Shaping a nanobody against a Cydia dynein regulatory complex protein

A proline exposed on a helix is the landmark of this site, offering a small nonpolar ring for a binder to lean on. It belongs to dynein regulatory complex protein 8-like from Cydia, and the sequence used here may be one domain of that protein. The binder is a nanobody (VHH). All structures and binding outcomes are computational estimates, and none has been measured.

Target sequence: MAKNEPKIQANNDMEKKIMEEFEVFDHSGKQVVDVREIGTILRSLGCCPTEAEVQEVILATENKEATGNIPLSNFLPYMCKVLMEHR

Starting nanobody: QVQLQESGGGLVQAGGSLRLSCAASGTIVSDNYMGWYRQAPGKEREFVATILTESLSIYADSVKGRFTISRDNAKNTVYLQMNSLKPEDTAVYYCAVKISPGGDVLYDPDYWGQGTQVTVSS

A model of the two together, with the target as the first chain:
């Protein structure tokens, strides 16, 4: 399948915050971050993840090829669900 | 068993509009990633639109501003409103759903419909 690389724009405050913290680590400008940044991104969103929780996010959101990259198109909807499911 | 059935394709003149429908069974359209894809003759299948969150839908750059994805949860149906159609929009359009965890939301759907032909004449 051809990958068209669409640009994502937020529509609400939760999406804006997730995208803003993600963008700090999007060094290529392609809306992708390194898996090693996920812990820092989660903490900047106000989460206190354990190492196991960080790995859970990585497993859920890393690209299919598992090359150490997390696209925003995977991360944003996942985090919206996680943050809306208040404990 | 997941089934997706597209409808609404046809022949339309450039500048015209069409609305595609995708009736789903065996899955709930509001619980999963629903999207539209297309394949033109001699090209790879490409992403067109996906409902990413409750408030956010995303589009390929080539269709942004002209196409709108939406859903009717009561009918378990997803739509693609296509306005300002161009000859380069000519393709078979597929509805798809991603249910499985992991993998790419946009590029790794699990189930596909049979497709509906859209032909845009100049």
């Amino acid at each position: 399948m051809a990958k068209n690389e669409p640009k994502i724009q937020a529509n609400n405050d939760m999406e804006k915050k997730i995208m803003e913290e993600f963008e700090v680590f999007d060094h290529s400008g392609k809306q992708v971050v390194d898996v090693r940044e996920i812990g820092t991104i989660l903490r900047s969103l106000g989460c206190c993840p354990t190492e196991a929780e960080v790995q859970e996010v990585i497993l859920a959101t890393e690209n299919k090829e598992a090359t150490g990259n997390i696209p925003l198109s995977n991360f944003l909807p996942y985090m919206c669900k996680v943050l809306m499911e208040h404990r | 068993q997941v089934q997706l059935q597209e409808s609404g394709g046809g022949l339309v003149q450039a500048g015209g509009s069409l609305r595609l429908s995708c009736a789903a069974s065996g899955t709930i359209v509001s619980d999963n990633y629903m999207g539209w894809y297309r394949q033109a003759p001699g090209k790879e299948r490409e992403f067109v639109a996906t409902i990413l969150t409750e408030s956010l839908s995303i589009y390929a750059d080539s269709v942004k501003g002209r196409f709108t994805i939406s859903r009717d949860n009561a009918k378990n149906t997803v739509y693609l409103q296509m306005n300002s159609l161009k000859p380069e929009d000519t393709a078979v359009y597929y509805c798809a759903v991603k249910i499985s965890p992991g993998g790419d939301v946009l590029y790794d759907p699990d189930y596909w419909g049979q497709g509906t032909q859209v032909t845009v004449s100049s």

Numbering runs sequentially along each chain and follows no antibody scheme. In the starting model, the binder's CDR1 and CDR2 meet target P77, and CDR2 also reaches target N11, N12 and E15. CDR3 engages target K64, S73 and N74, and joins the framework in holding the target's N-terminal stretch. Each variant is made from the incumbent, the best design so far, and compared with it.

Within the binder, the T53->A change sharply decreases predicted affinity. This CDR2 threonine hydrogen bonds to target E15 and rests against target P77 and C80, whereas alanine holds no lasting contact. Threonine offers both a hydroxyl and a methyl, which probably suits a spot where an acid borders a nonpolar patch.

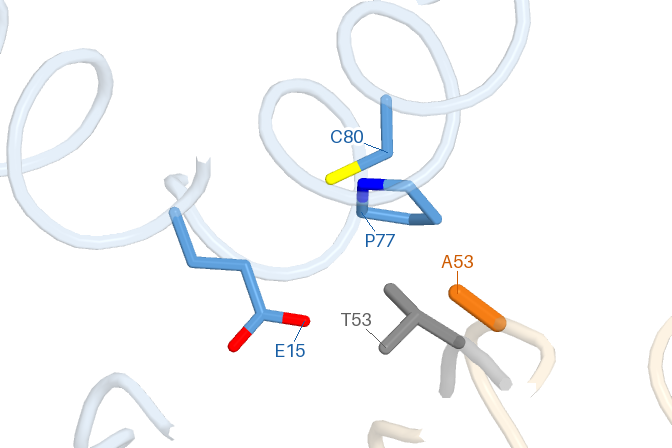
The T53->A mutation, with the old side chain in gray, the new one in orange, and target E15, P77 and C80 in blue. Only one of the repeated predictions is pictured each time, with dashes for its possible hydrogen bonds; the description keeps to bonds found in a majority of the models.

G102->M/G103->H, in CDR3, appears highly detrimental to predicted binding. Binder G102 only grazes target L59 and A60, while the backbone of G103 hydrogen bonds to target N74. With both replaced, the nanobody cannot be placed reliably on the target. The loop may be crowded or lose a turn that glycine allows, but neither mutation can be blamed alone.

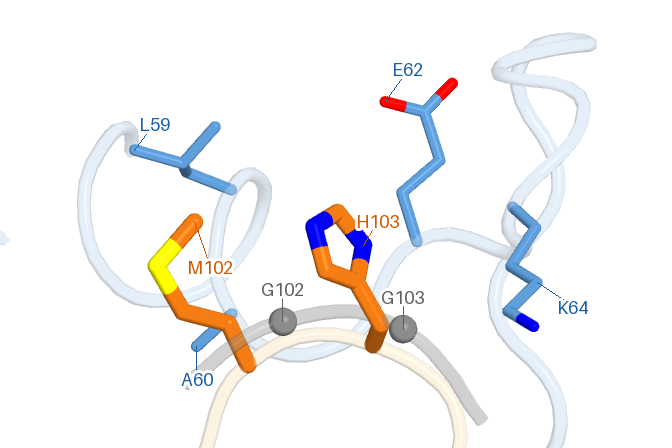
G102->M/G103->H, shown with target L59, A60, E62 and K64.

G102->T is predicted to make the nanobody a tighter binder, and this variant becomes the incumbent. Threonine brushes target L59 and A60 as lightly as glycine does, and the backbone hydrogen bond from binder G103 to target N74 disappears. The contacts therefore do not explain the gain. One possibility is that threonine restricts a flexible loop in a useful way.

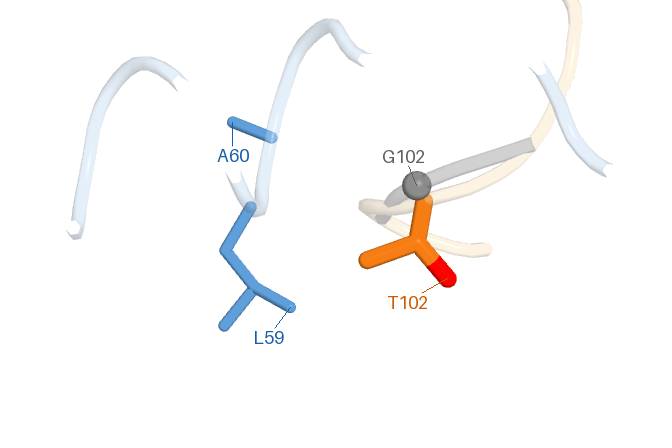
G102->T beside target L59 and A60.

With Y33->R, computed affinity is greatly diminished versus the incumbent. Either side chain at this CDR1 position lies against target P77. Binder D31 gains a salt bridge to target K81, but binder D104 loses its packing against target N63 and K64 and its hydrogen bond to the latter's backbone. Replacing the aromatic ring seems to disturb the interface as far away as CDR3.

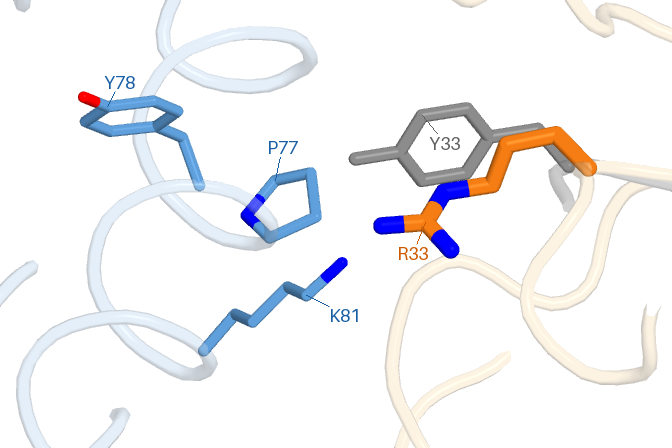
Y33->R with target P77, Y78 and K81.

The S57->Q change in CDR2 strongly decreases the binder's expected affinity. Serine has no persistent contact with the target, yet the glutamine variant yields no trustworthy model of the complex. No lost contact at this position accounts for the result.

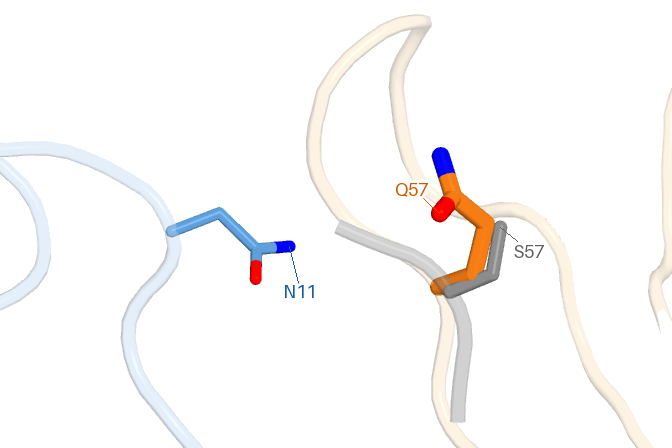
S57->Q near target N11.

D104->S/L106->S appears very harmful to modelled binding. In the incumbent's CDR3, D104 sits against target N63 and K64 and hydrogen bonds to target N74 and the K64 backbone, despite the like charge of target E65 nearby. Binder L106 covers target P6 and S73. The double variant has no dependable bound arrangement. Serine plausibly lacks the reach of one residue and the nonpolar bulk of the other, though the effects cannot be separated.

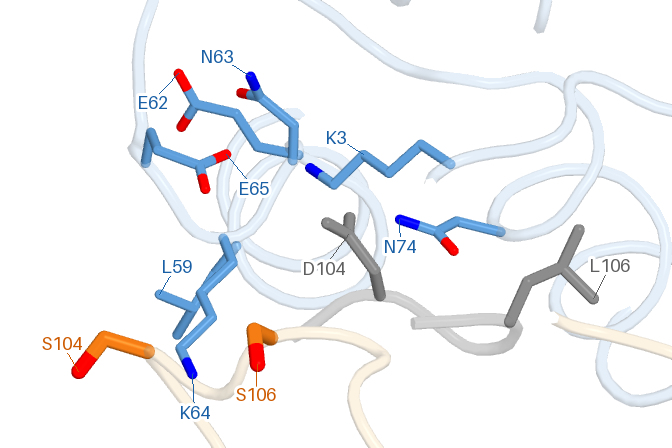
D104->S/L106->S laid onto the incumbent's pose, with target residues including N63, K64, E65 and N74.

Y107->W is expected to give a tighter binder, and it joins T102 in the incumbent. The CDR3 tyrosine touches target K3 and hydrogen bonds to the backbone of target N4. Tryptophan gives up that bond but spreads across target M1, K3, N4 and E5. Binder E44 also gains packing against target M1, and binder L56 against target N11. Broad coverage by the larger ring seems to be worth more here than the tyrosine's hydrogen bond.

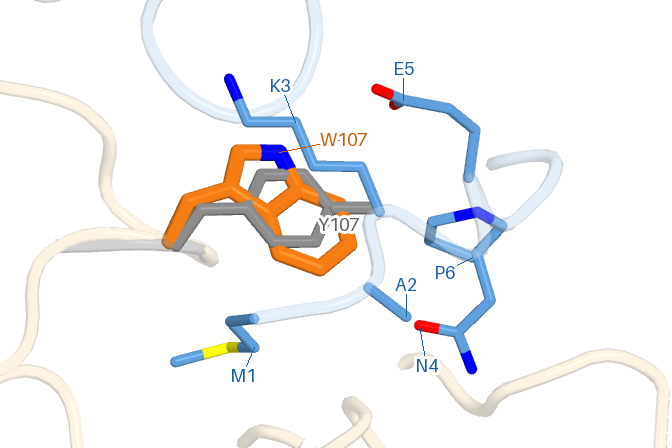
Y107->W alongside target residues M1 through P6.

For Y59->I, predicted affinity falls far below the incumbent's. Both side chains at this CDR2 position merely skim target P6, and the changes lie elsewhere. Binder L56 and I58 gain contact with target L76 and P6, respectively, and the binder's own K64 bonds to the backbone of target K7. However, binder E44 releases target M1, and binder F47 loses its backbone hydrogen bond to target N4. The tyrosine may indirectly support the framework's hold on the target's N-terminus.

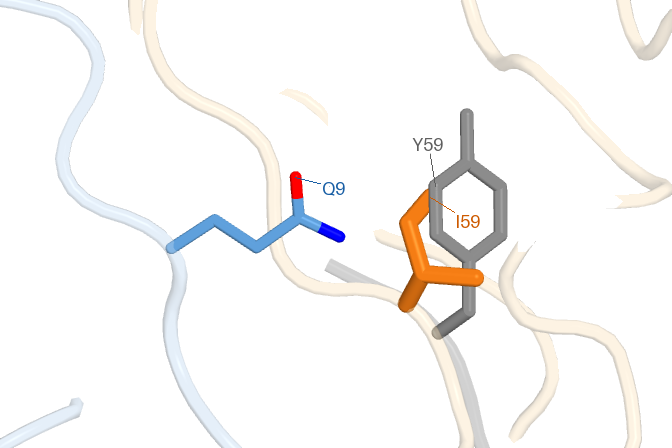
Y59->I shown with target Q9.

Within CDR3, the D108->T change greatly decreases computed affinity. Aspartate lies against target K64 and forms a salt bridge with it, while the threonine variant finds no convincing placement. A neutral side chain cannot pair with the lysine's charge, which is the likeliest explanation.

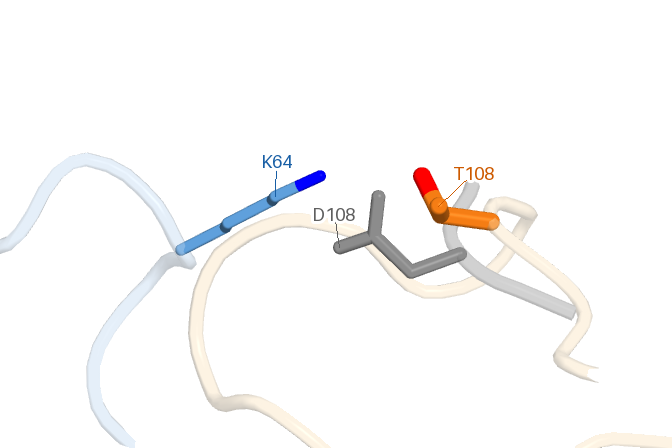
D108->T laid onto the incumbent's pose, with target K64.

T53->S appears severely detrimental to predicted binding. The incumbent's threonine bonds to target E15 and touches target P77, and with serine the complex can no longer be modelled with confidence. Serine keeps a hydroxyl, so that group alone seems insufficient. Taken with the alanine result, this suggests that threonine's branched shape matters, for packing or for the conformation of CDR2.

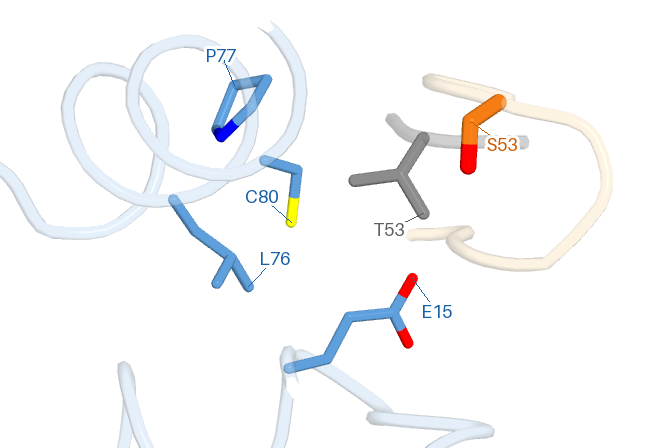
T53->S with target E15, L76, P77 and C80.

L52->V/S57->Q is predicted to tighten binding, and both mutations pass into the incumbent. Binder L52 contacts target P77; valine keeps that contact, adds packing against target K81 and hydrogen bonds to it through the backbone. Binder Q57 only just reaches target N11. Nearby, binder Y33 gains target K81, binder L56 trades target N11 for L76 and C80, and binder T53 lets go of target E15 and P77.

The shorter valine may let CDR2 settle differently against the helix. Since S57->Q alone fares badly in an earlier incumbent, it is tempting to credit valine, but valine is never tried alone and the gain belongs to the pair.

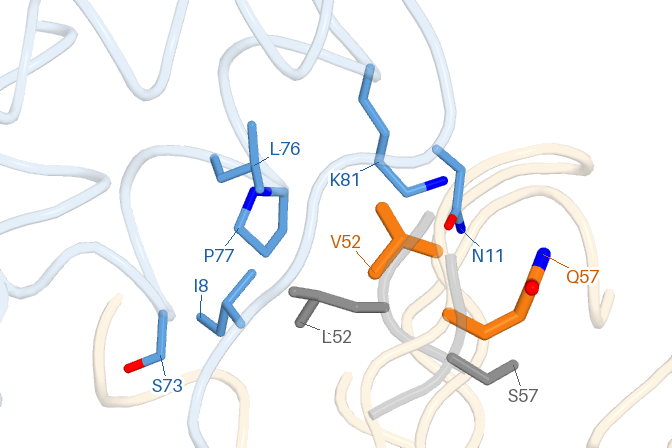
L52->V/S57->Q with target I8, N11, S73, L76, P77 and K81.

With S30->T/L106->P, modelled affinity is much diminished. Binder S30, in CDR1, now makes a backbone hydrogen bond to target K81, and binder L106 still lies over target P6 and S73. The variant gives no reliable complex. Proline removes a backbone NH and constrains the chain, so it could distort CDR3, but the mutation at position 30 may also contribute.

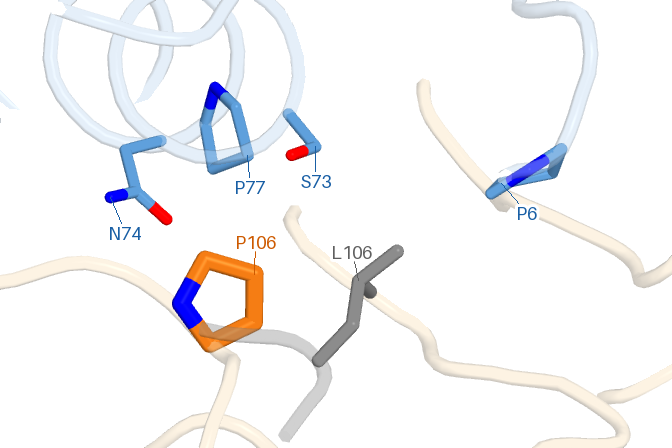
L106->P laid onto the incumbent's pose, with target P6, S73, N74 and P77.

The Y33->I change decreases the binder's predicted affinity. Tyrosine spans target P77 and K81, whereas isoleucine keeps only K81. Binder T53 regains its bond to target E15 and binder S55 adds contact with target N11, but binder L56 leaves target C80, and binder D61 and K64 lose their bonds to the backbone of target K7. As with arginine, the inference is that a broad aromatic ring seats the binder better on this helix.

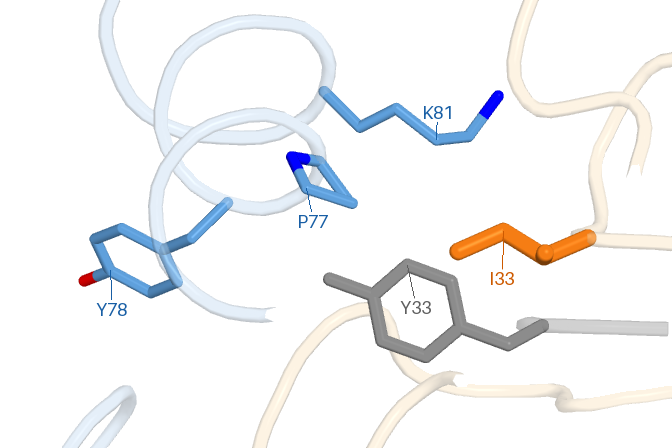
Y33->I with target P77, Y78 and K81.

T102->F appears detrimental to computed binding. In the current incumbent, threonine rests against target L59. Phenylalanine does the same, and binder P109 gains contact with target M1, so the contacts leave the decline unexplained. Extra nonpolar bulk is not automatically rewarded, even beside a leucine.

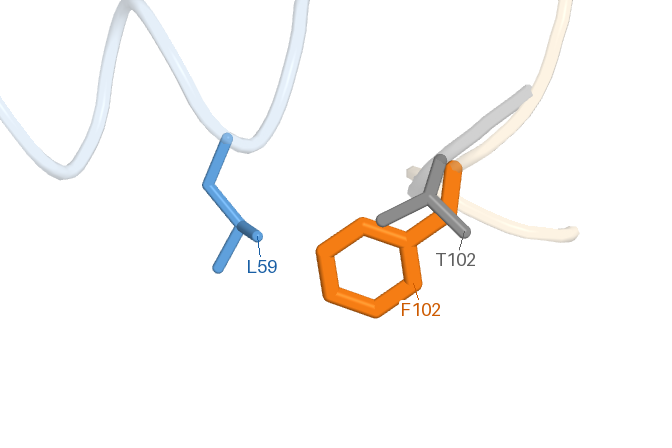
T102->F beside target L59.

N32->D is expected to make the nanobody a far looser binder. The CDR1 asparagine has only glancing contact with target K81. Although aspartate might seem a natural partner for lysine, no well-defined complex emerges. The contacts offer little explanation; perhaps the amide helps to shape CDR1.

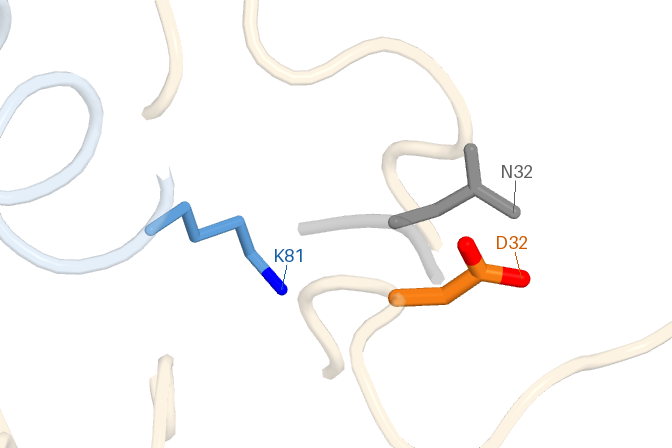
N32->D near target K81.

For S55->Y/W107->R, predicted affinity drops steeply from the incumbent's. Binder S55 hydrogen bonds to target N12 and E15, and through its backbone to target N11, while binder W107 lies along target K3 to P6. The variant's position on the target is too uncertain to assign contacts. Tyrosine may crowd a small polar site, and arginine may replace the broad ring poorly, but either or both could be responsible.

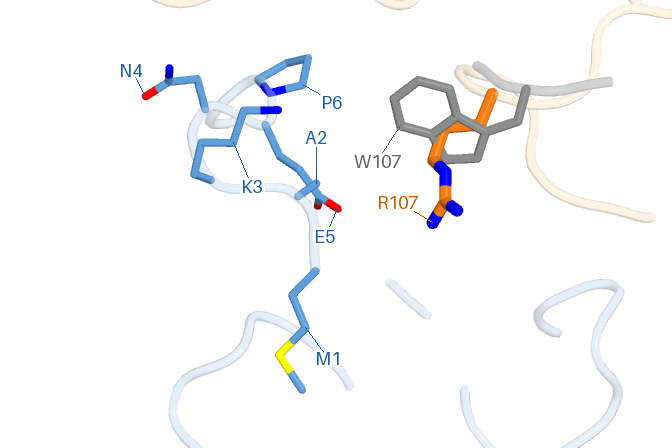
W107->R laid onto the incumbent's pose, with target residues M1 through P6.

The best design overall carries L52->V/S57->Q/G102->T/Y107->W. It is predicted to bind far better than the starting nanobody, and its interface is modelled with confidence.

Final nanobody: QVQLQESGGGLVQAGGSLRLSCAASGTIVSDNYMGWYRQAPGKEREFVATIVTESLQIYADSVKGRFTISRDNAKNTVYLQMNSLKPEDTAVYYCAVKISPTGDVLWDPDYWGQGTQVTVSS

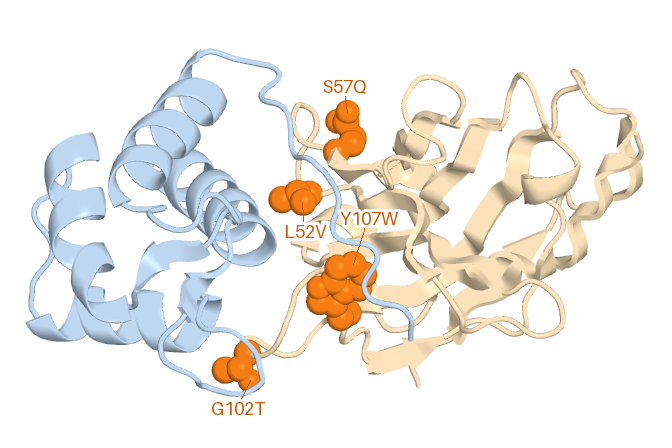
The whole final complex, with the target in pale blue, the binder in pale orange, and side chains that differ from the start as orange spheres.

The predictions favor a binder that covers the helix around target P77 and K81 while holding the target's N-terminal stretch. At the helix, they favor an aromatic Y33, a compact V52 paired with Q57, and a branched T53, with nonpolar L56 alongside. Binder S55 supplies a small polar side chain for target N12 and E15. Along the N-terminal stretch, they favor the broad ring of binder W107, supported by L106 and by framework residues Y37, E44, R45, F47 and W112. Target K64 is met by the binder's acidic D108 and D104, and threonine is the preferred residue of those tried at binder position 102.

The predictions argue against shrinking binder T53, removing the charge of D108, replacing the ring of Y33 or Y59, making N32 acidic, or putting phenylalanine at position 102. Warnings about binder S30, S55, G103, D104 and L106, and about arginine at 107, are less certain because they come from paired mutations. Even residues that scarcely meet the target deserve care, since changing them can move predicted binding a long way.